# A nanobody against translation initiation factor IF-3

This site on translation initiation factor IF-3 from Actinomycetota posed a mixed chemical problem. Hydrophobic side chains lay among the acids of a helix, beside a stretch of strand and loop bearing an arginine, so a binder had to cover nonpolar surface while accommodating charges of both signs.

Target sequence: MCKIMDYGKFKYEQDQKAREARKNQQQTVVKEQKFRPKISDNDYETKKGNVVRFLEKGSKVKVTIMFRGREQSRPELGFRLLERLADDVQEYGVVETRAKQDGRNMTMVLGPVRKGKK

Starting nanobody (VHH) sequence: EVQLVESGGGLVQPGGSLRLSCAASGRTSSLGSMAWYRQAPGKGRELVAGITRDGDTNYADSVKGRFTISRDNAKNTLYLQMNSLRPEDTAVYYCAASRIEFDPAFLRNELVYKYWGQGTLVTVSS

Folding the sequences together gives this model.
């Protein structure tokens, strides 16, 4: 087994990774939509509309539930909201990640349905 | 949208075994975390065991080593193998499910599950 690292080959491979990273970054657009755990129906519909528009344009959507104060002791409020949203937008997007706690925020990523256009 | 139907309950002697099944139907292609809960007469509903889609589990201390939760994602079916049954296991057993996946610690929070079955009675008695 050869363990010798050819610097030229190493640099070439690093440059390849850099080019791929820039391409991948340009290919994927992630929008964020923030919700409160106790969102009103009207505000929910507005933000859901934004999520649908982002998904229709091919963007991924990071859905963020922002907890504060006593809400932090009731994570089910966030899970139920995420479940409601995922169900409501299923024609346009699919759930890509586990719903997980990120500090005082609960996050989940939706990706666009793979139709490609419209 | 999702219906859960439990089966496999019945009368069994102390020390015996029983296997519960929960069949999910409807829009089941994206079911996430699932669980078994139970409610004994005069008591609140409590977790028995929960399982994520990829197999992470959370068991009530009272059933560890005796009960095994499992799921068959292709058949959309949840199972509970109950061994070494005791009279205090007597209860109505409920299947619960959520559309989304969450960390195993949240399997114990019954308020996170949207879908519930009607229950199947398990009686452990001489």
């Amino acid at each position: 087994m050869c363990k010798i690292m050819d610097y030229g080959k190493f640099k070439y491979e690093q440059d390849q990774k850099a080019r791929e990273a820039r391409k991948n970054q340009q290919q994927t657009v992630v929008k964020e939509q923030k919700f409160r755990p106790k969102i009103s129906d009207n505000d929910y519909e507005t933000k859901k509309g934004n999520v649908v528009r982002f998904l229709e344009k091919g963007s991924k959507v990071k859905v963020t539930i922002m907890f504060r104060g006593r809400e932090q002791s009731r994570p089910e409020l966030g899970f139920r909201l995420l479940e409601r949203l995922a169900d409501d937008v299923q024609e346009y997007g699919v759930v890509e990640t586990r719903a997980k706690q990120d500090g005082r925020n609960m996050t989940m990523v939706l990706g666009p349905v793979r139709k490609g256009k419209k | 949208e999702v219906q859960l139907v439990e089966s496999g309950g019945g009368l069994v002697q102390p020390g015996g075994s029983l296997r519960l099944s929960c069949a999910a139907s409807g829009r089941t292609s994206s079911l996430g975390s699932m669980a078994w809960y139970r409610q004994a007469p005069g008591k609140g509903r409590e977790l028995v065991a929960g399982i994520t889609r990829d197999g992470d589990t959370n068991y009530a201390d009272s059933v560890k080593g005796r009960f095994t939760i499992s799921r068959d994602n292709a058949k959309n079916t949840l199972y509970l193998q109950m061994n070494s049954l005791r009279p205090e296991d007597t209860a109505v057993y409920y299947c619960a499910a959520s559309r989304i996946e969450f960390d195993p610690a949240f399997l114990r929070n019954e308020l996170v599950y949207k879908y519930w079955g009607q229950g199947t009675l398990v009686t452990v008695s001489s």

All structures and changes in binding came from computation, not measurement. Residues are numbered sequentially along each chain, not by an antibody scheme. Each round made substitutions in the best binder so far, the current lead, and was judged against it.

## CDR3 against the target helix

Round 1 changed phenylalanine 102 to isoleucine and leucine 111 to glutamate in the binder's CDR3 loop. The old residues lay against target Phe79 and Glu76, respectively. The variant was expected to bind more weakly than the current lead. Ile102 made no lasting contact, while Glu111 formed a salt bridge with target Arg80 but sat near the like charge of Glu76. Lost aromatic packing, repulsion or both could have been responsible.

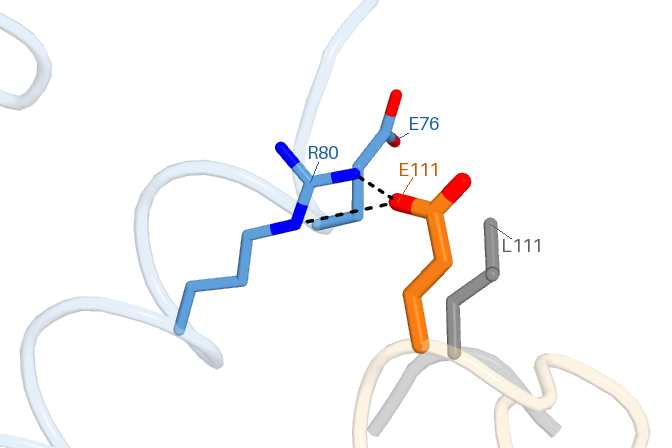
Leucine 111 to glutamate near target Glu76 and Arg80, with the old binder overlaid on the new pose (old side chain gray, new orange, target blue). The close-ups each come from a single predicted structure, whose polar contacts are dashed; only those that persist from model to model count as bonds in the text.

Round 2 changed only phenylalanine 102, the neighbor of target Phe79, to aspartate. This gave a severely compromised predicted affinity. No reliable pose emerged, but a small, charged side chain was presumably a poor replacement for a ring covering nonpolar surface.

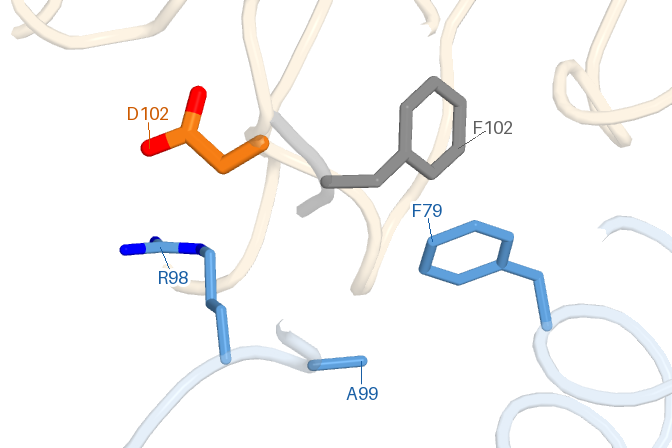
Phenylalanine 102 to aspartate, with target Phe79, Arg98 and Ala99.

Round 3 changed isoleucine 100 to tyrosine. The isoleucine had nestled among target Phe79, Leu82, Glu83 and Met108. For modelled binding, the substitution was very harmful. The binder could not be placed with confidence, and one possible reason was that the large ring did not fit the space.

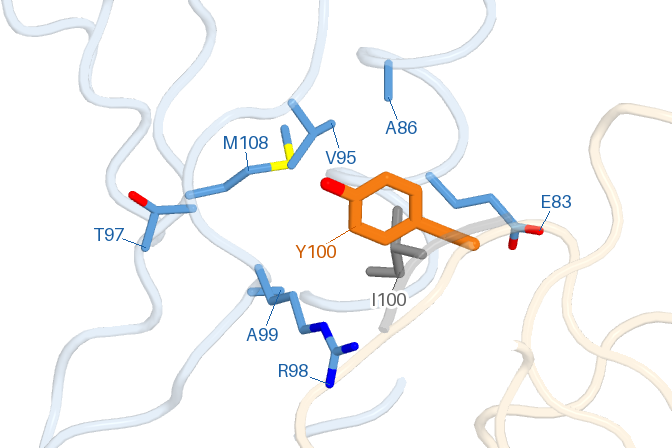
Isoleucine 100 to tyrosine, with target residues including Glu83, Ala86 and Met108.

Round 4 changed leucine 111, which rested on target Glu76, to tyrosine. The binder's predicted hold was essentially unchanged, and the substitution was not kept. Tyr111 also rested on Glu76, suggesting that there was room for a ring but little to gain from one.

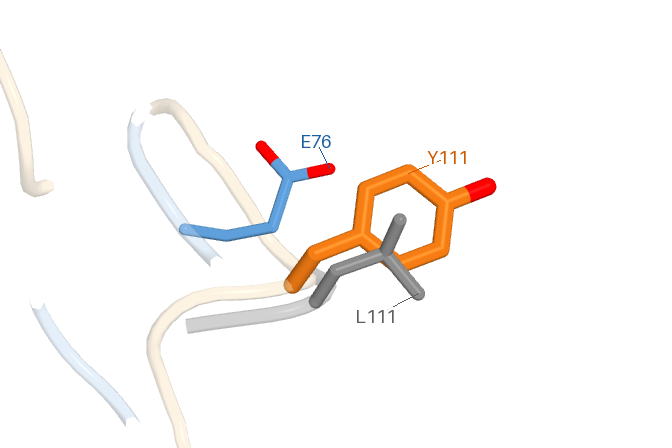
Leucine 111 to tyrosine beside target Glu76.

Round 5 changed isoleucine 100 to methionine, within the cluster of target Phe79, Leu82, Glu83 and Met108. Much weaker binding than the current lead's was predicted. The pose was uncertain, but since methionine is also nonpolar, the result hinted that shape mattered as well as hydrophobicity.

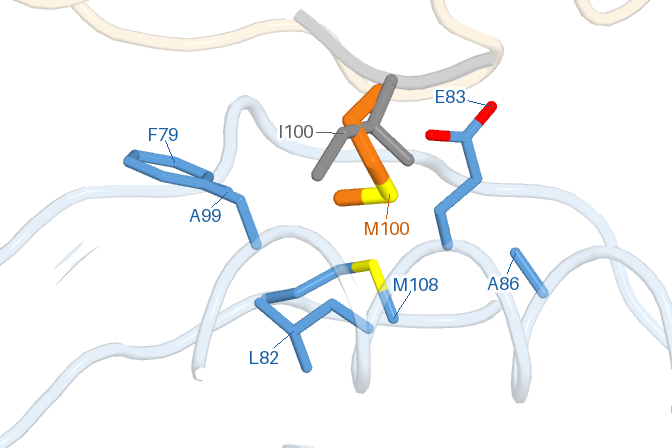
Isoleucine 100 to methionine among target Phe79, Leu82, Glu83 and Met108.

Round 6 changed serine 98 to lysine and isoleucine 100 to valine. The serine only grazed target Glu83, while the isoleucine reached Leu82 and Met108 as well. Together they gave a far lower computed affinity, with no dependable pose. Valine may have underfilled the space or lysine crowded the loop; the effects could not be separated.

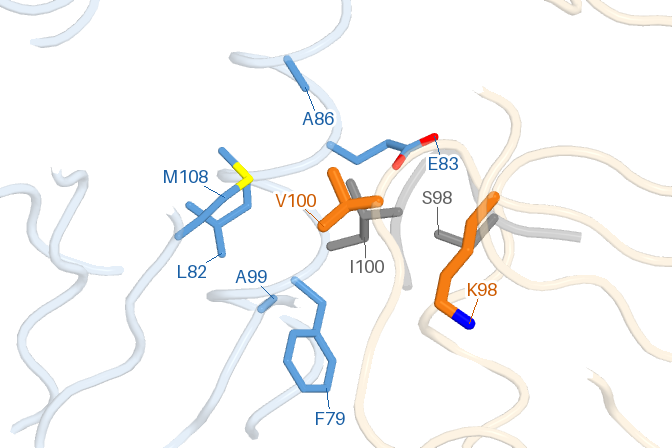
Isoleucine 100 to valine and serine 98 to lysine, with target Phe79, Leu82, Glu83 and Met108.

Round 7 changed phenylalanine 106 to tyrosine and valine 112 to leucine. The first had touched target Pro75 and Phe79, the second Glu76 and Phe79. For predicted binding the pair was about neutral, and it was not retained. Tyr106 lost touch with target Pro75, Leu112 kept both partners, and binder Leu111 gained a backbone hydrogen bond to target Arg80. Small gains and losses may have cancelled.

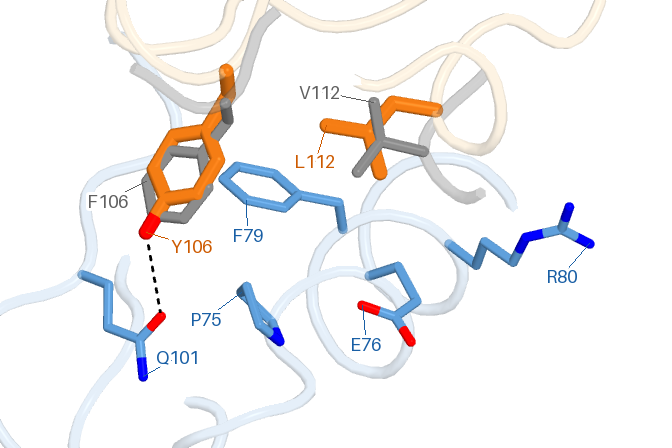
Valine 112 to leucine and phenylalanine 106 to tyrosine, with target Pro75, Glu76, Phe79 and Arg80.

## CDR2 and CDR3 around target Arg98

Round 8 changed threonine 52 to isoleucine, isoleucine 100 to tyrosine and aspartate 103 to asparagine. Thr52, in CDR2, brushed target Arg98; Ile100 occupied the hydrophobic cluster; and Asp103 skimmed target Arg98, Ala99 and Lys100. The modelled hold loosened greatly, and no convincing pose was found. Tyr100 alone had produced a large predicted loss, so little could be learned about its companions.

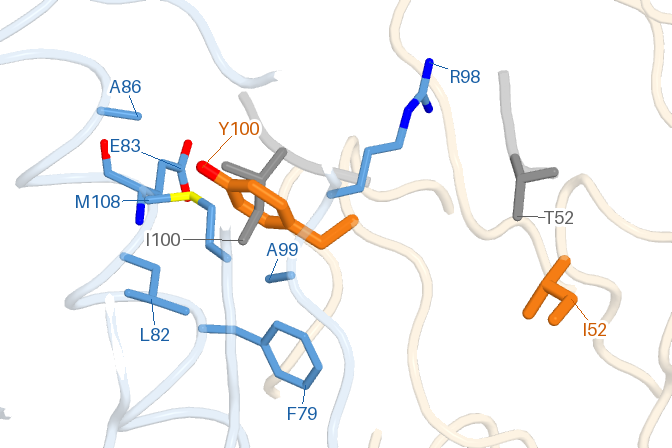
Isoleucine 100 to tyrosine and threonine 52 to isoleucine, with target Phe79, Leu82, Arg98 and Met108.

Round 9 changed aspartate 56 to glutamate in CDR2, along with glutamate 101 to aspartate and aspartate 103 to proline. Both old aspartates had scarcely reached target Arg98, whereas Glu101 lay against it and shared a backbone hydrogen bond with target Ala99. The variant was expected to bind more strongly and became the current lead.

Glu56 and Asp101 both formed salt bridges with target Arg98, and the backbone bond survived. Pro103 settled against target Phe79 and Arg98, and binder Thr52 also met that arginine. Better charge pairing and added packing plausibly helped, although no single substitution could be credited.

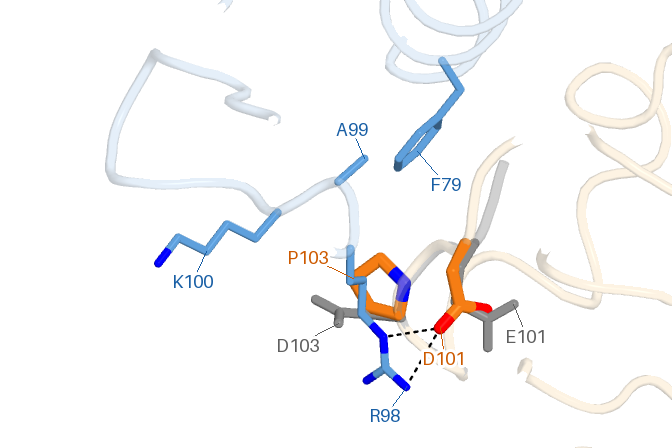
Glutamate 101 to aspartate and aspartate 103 to proline, with target Phe79, Arg98, Ala99 and Lys100.

Round 10 changed aspartate 101 to tyrosine, leucine 111 to isoleucine and valine 112 to leucine. Asp101 had paired with target Arg98, while the other two touched target Glu76, the valine also reaching Phe79. Introduced into the binder, they lowered the predicted affinity. Tyr101 contacted target Thr97 and Arg98 and kept the backbone bond to Ala99, but the salt bridge disappeared, as did binder Thr52's packing. Ile111 and Leu112 preserved their contacts, Ile111 adding target Arg80, so the lost charge pair was a likely but unproven cause.

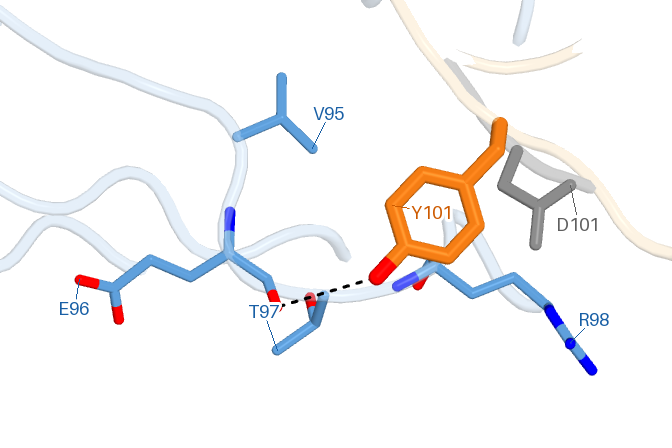
Aspartate 101 to tyrosine, with target Val95, Glu96, Thr97 and Arg98.

## Along the acidic face of the helix

Round 11 changed valine 112, in contact with target Glu76 and Phe79, to alanine. For computed binding this was beneficial, and it was carried forward. Ala112 still touched Phe79, and binder Lys114 now reached target Arg80, although binder Ser98 lost a hydrogen bond to target Glu83. The smaller side chain may have let the loop settle more comfortably against the helix.

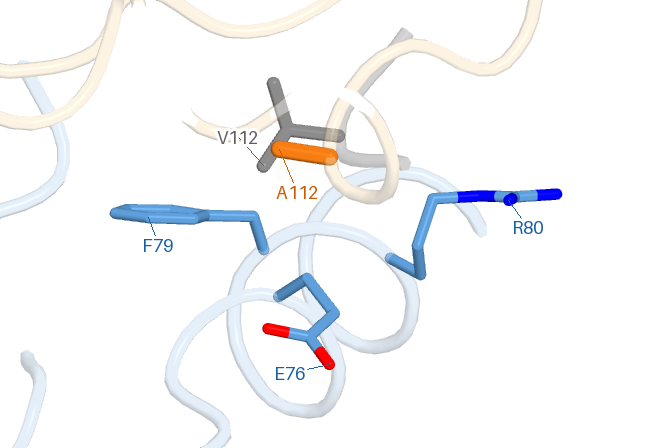
Valine 112 to alanine, with target Glu76, Phe79 and Arg80.

Round 12 changed serine 98, then in only marginal contact with target Glu83, to valine. The predicted hold on the target loosened. Val98 packed against Glu83, and binder Ile100 and Phe102 gained backbone hydrogen bonds. However, binder Arg99, Asn109 and Lys114 lost contacts with target Glu83, Glu76 and Arg80, respectively. The added bulk perhaps shifted the loop along the helix.

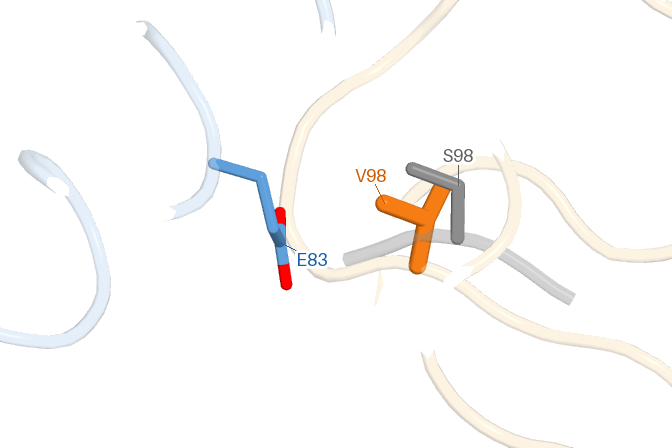
Serine 98 to valine beside target Glu83.

Round 13 changed arginine 99 to leucine and alanine 105 to arginine. Arg99 had lain across target Glu83 and Asp87, with a backbone hydrogen bond to the former and a salt bridge to the latter; Ala105 had no stable partner. Stronger binding was predicted, and both substitutions joined the current lead. Leu99 kept the packing and backbone bond, while Arg105 made no persistent contact. The salt bridge thus seemed dispensable, but the contacts did not explain the gain.

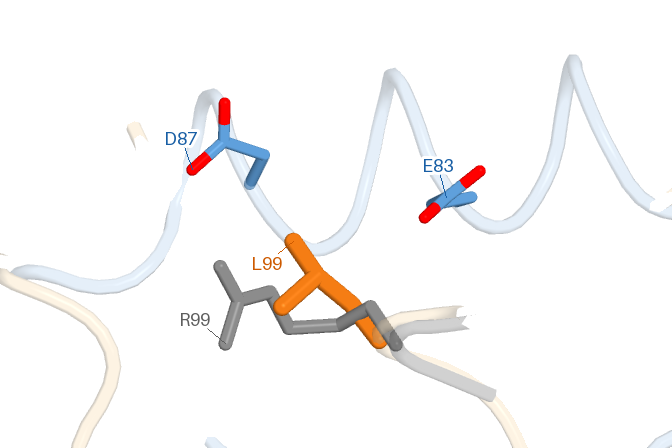
Arginine 99 to leucine, with target Glu83 and Asp87.

Round 14 changed isoleucine 100, seated in the cluster containing target Met108, to leucine, and leucine 111, next to target Glu76, to histidine. The pair gave a sharply reduced modelled affinity. Leu100 touched target Phe79, Leu82 and Glu83 but missed Met108. His111 stayed on Glu76, and binder Arg27 gained a salt bridge to target Asp87. A need for isoleucine's particular shape would fit the earlier rounds, though the histidine could have contributed.

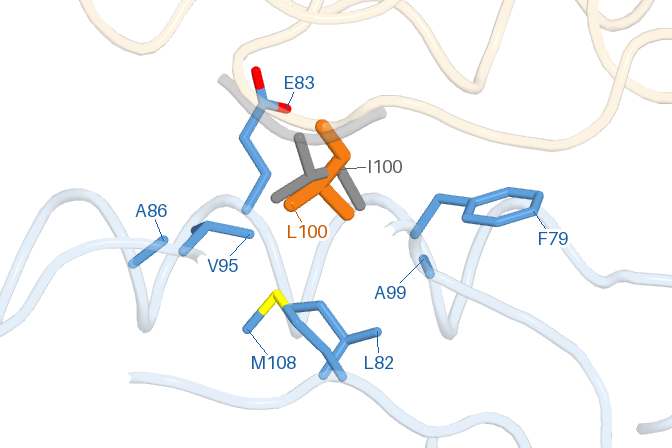
Isoleucine 100 to leucine, with target Phe79, Leu82, Glu83 and Met108.

## CDR1 and the target strand

Round 15 changed serine 30 to glycine and glycine 32 to leucine in CDR1, where neither residue had steadily touched the target. The pair benefited predicted binding and was kept. Gly30 remained out of contact, but Leu32 reached target Val95, whose backbone also formed a hydrogen bond with binder Arg53. Binder Pro103 gained packing on target Phe79 and Ala99, while Ile100 lost its contact with Phe79. Extending the nonpolar interface probably helped, though neither substitution was tested alone.

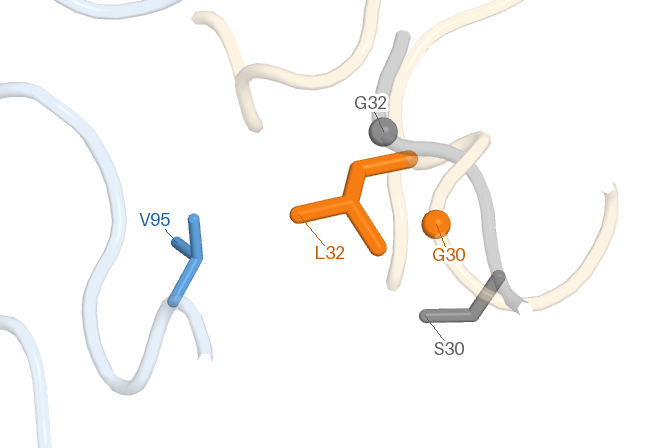
Glycine 32 to leucine and serine 30 to glycine, with target Val95.

## CDR3 across the helix and neighboring loop

Round 16 changed leucine 99 to asparagine and alanine 112 back to valine. Leu99 had covered target Glu83 and Asp87, and Ala112 by then touched Glu76 and Phe79. The computed hold weakened. Asn99 hydrogen-bonded to the Glu83 backbone but no longer reached Asp87, and Val112 kept both partners. Despite new contacts elsewhere, binder Asn109 and Lys114 parted from target Glu76 and Arg80. Reversing round 11 probably accounted for some of the loss.

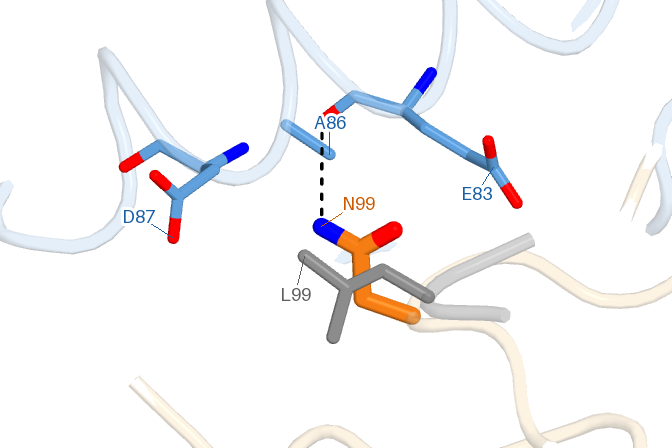
Leucine 99 to asparagine, with target Glu83, Ala86 and Asp87.

Round 17 changed leucine 99 to aspartate and leucine 111 to phenylalanine. The first had rested on target Glu83 and Asp87, the second on Glu76. The variant was expected to bind far more weakly than the current lead, and its pose was unresolved. Placing an acid beside the target's acids was the likelier problem, since position 111 had earlier tolerated a ring.

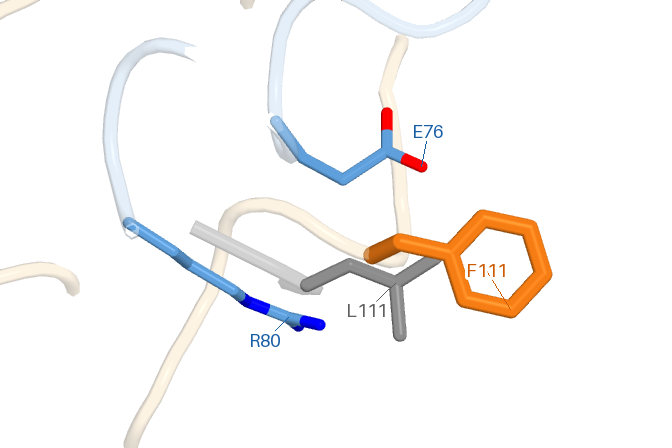
Leucine 111 to phenylalanine, with target Glu76 and Arg80.

Round 18 changed proline 103 to glutamate and proline 104 to aspartate. Pro103 had sat against target Phe79, Arg98 and Ala99, while Pro104 only brushed Arg98. The substitutions compromised the predicted affinity. Asp104 formed a salt bridge with target Arg98, but Glu103 turned to target Lys100 and Gln101, and binder Phe102 lost its backbone bond to Arg98. The new charge pair apparently could not replace the prolines' packing and, perhaps, their rigidity.

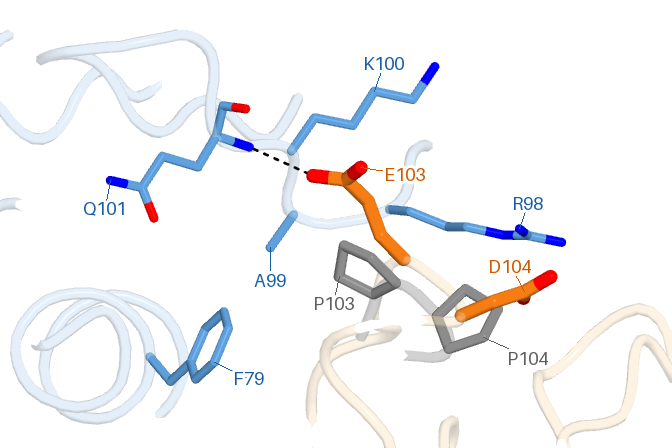
Proline 103 to glutamate and proline 104 to aspartate, with target Phe79, Arg98, Lys100 and Gln101.

## The whole interface

The best design was the lead from round 15, predicted to bind far better than the start, with a confidently modelled interface. It carried Gly30, Leu32, Glu56, Leu99, Asp101, Pro103, Arg105 and Ala112.

Final sequence: EVQLVESGGGLVQPGGSLRLSCAASGRTSGLLSMAWYRQAPGKGRELVAGITRDGETNYADSVKGRFTISRDNAKNTLYLQMNSLRPEDTAVYYCAASLIDFPPRFLRNELAYKYWGQGTLVTVSS

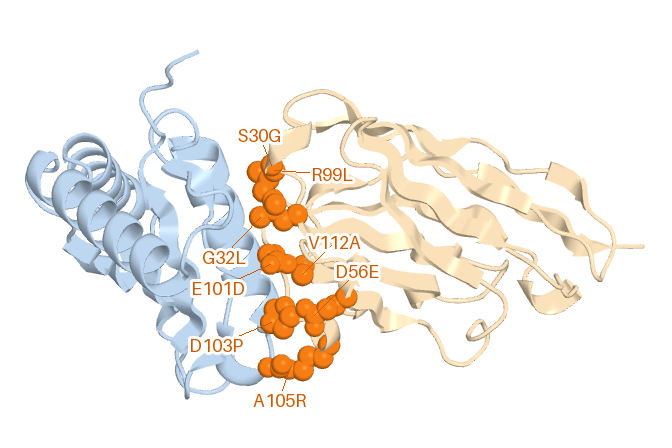
The final complex, with the target pale blue, the binder pale orange and side chains that differ from the start as orange spheres.

The predictions favored a closely fitted nonpolar CDR3, with isoleucine at binder position 100 against target Leu82 and Met108, and binder Phe102, Pro103 and an aromatic residue at 106 around target Phe79. They favored acids at binder positions 56 and 101 for target Arg98, alongside the backbone pairing with target Ala99. Leucines at binder positions 32 and 99 suited target Val95 and the acidic helix, respectively, although each arrived with another substitution. Small residues were preferred at binder positions 98 and 112, while 111 accepted leucine or tyrosine.

The same predictions argued against replacing binder Ile100, even conservatively, or removing the ring at 102. With less certainty, because the substitutions came in groups, they also disfavored giving up the acid at 101 or the prolines at 103 and 104, and placing acids at 99 or 111, where the target already presented negative charge.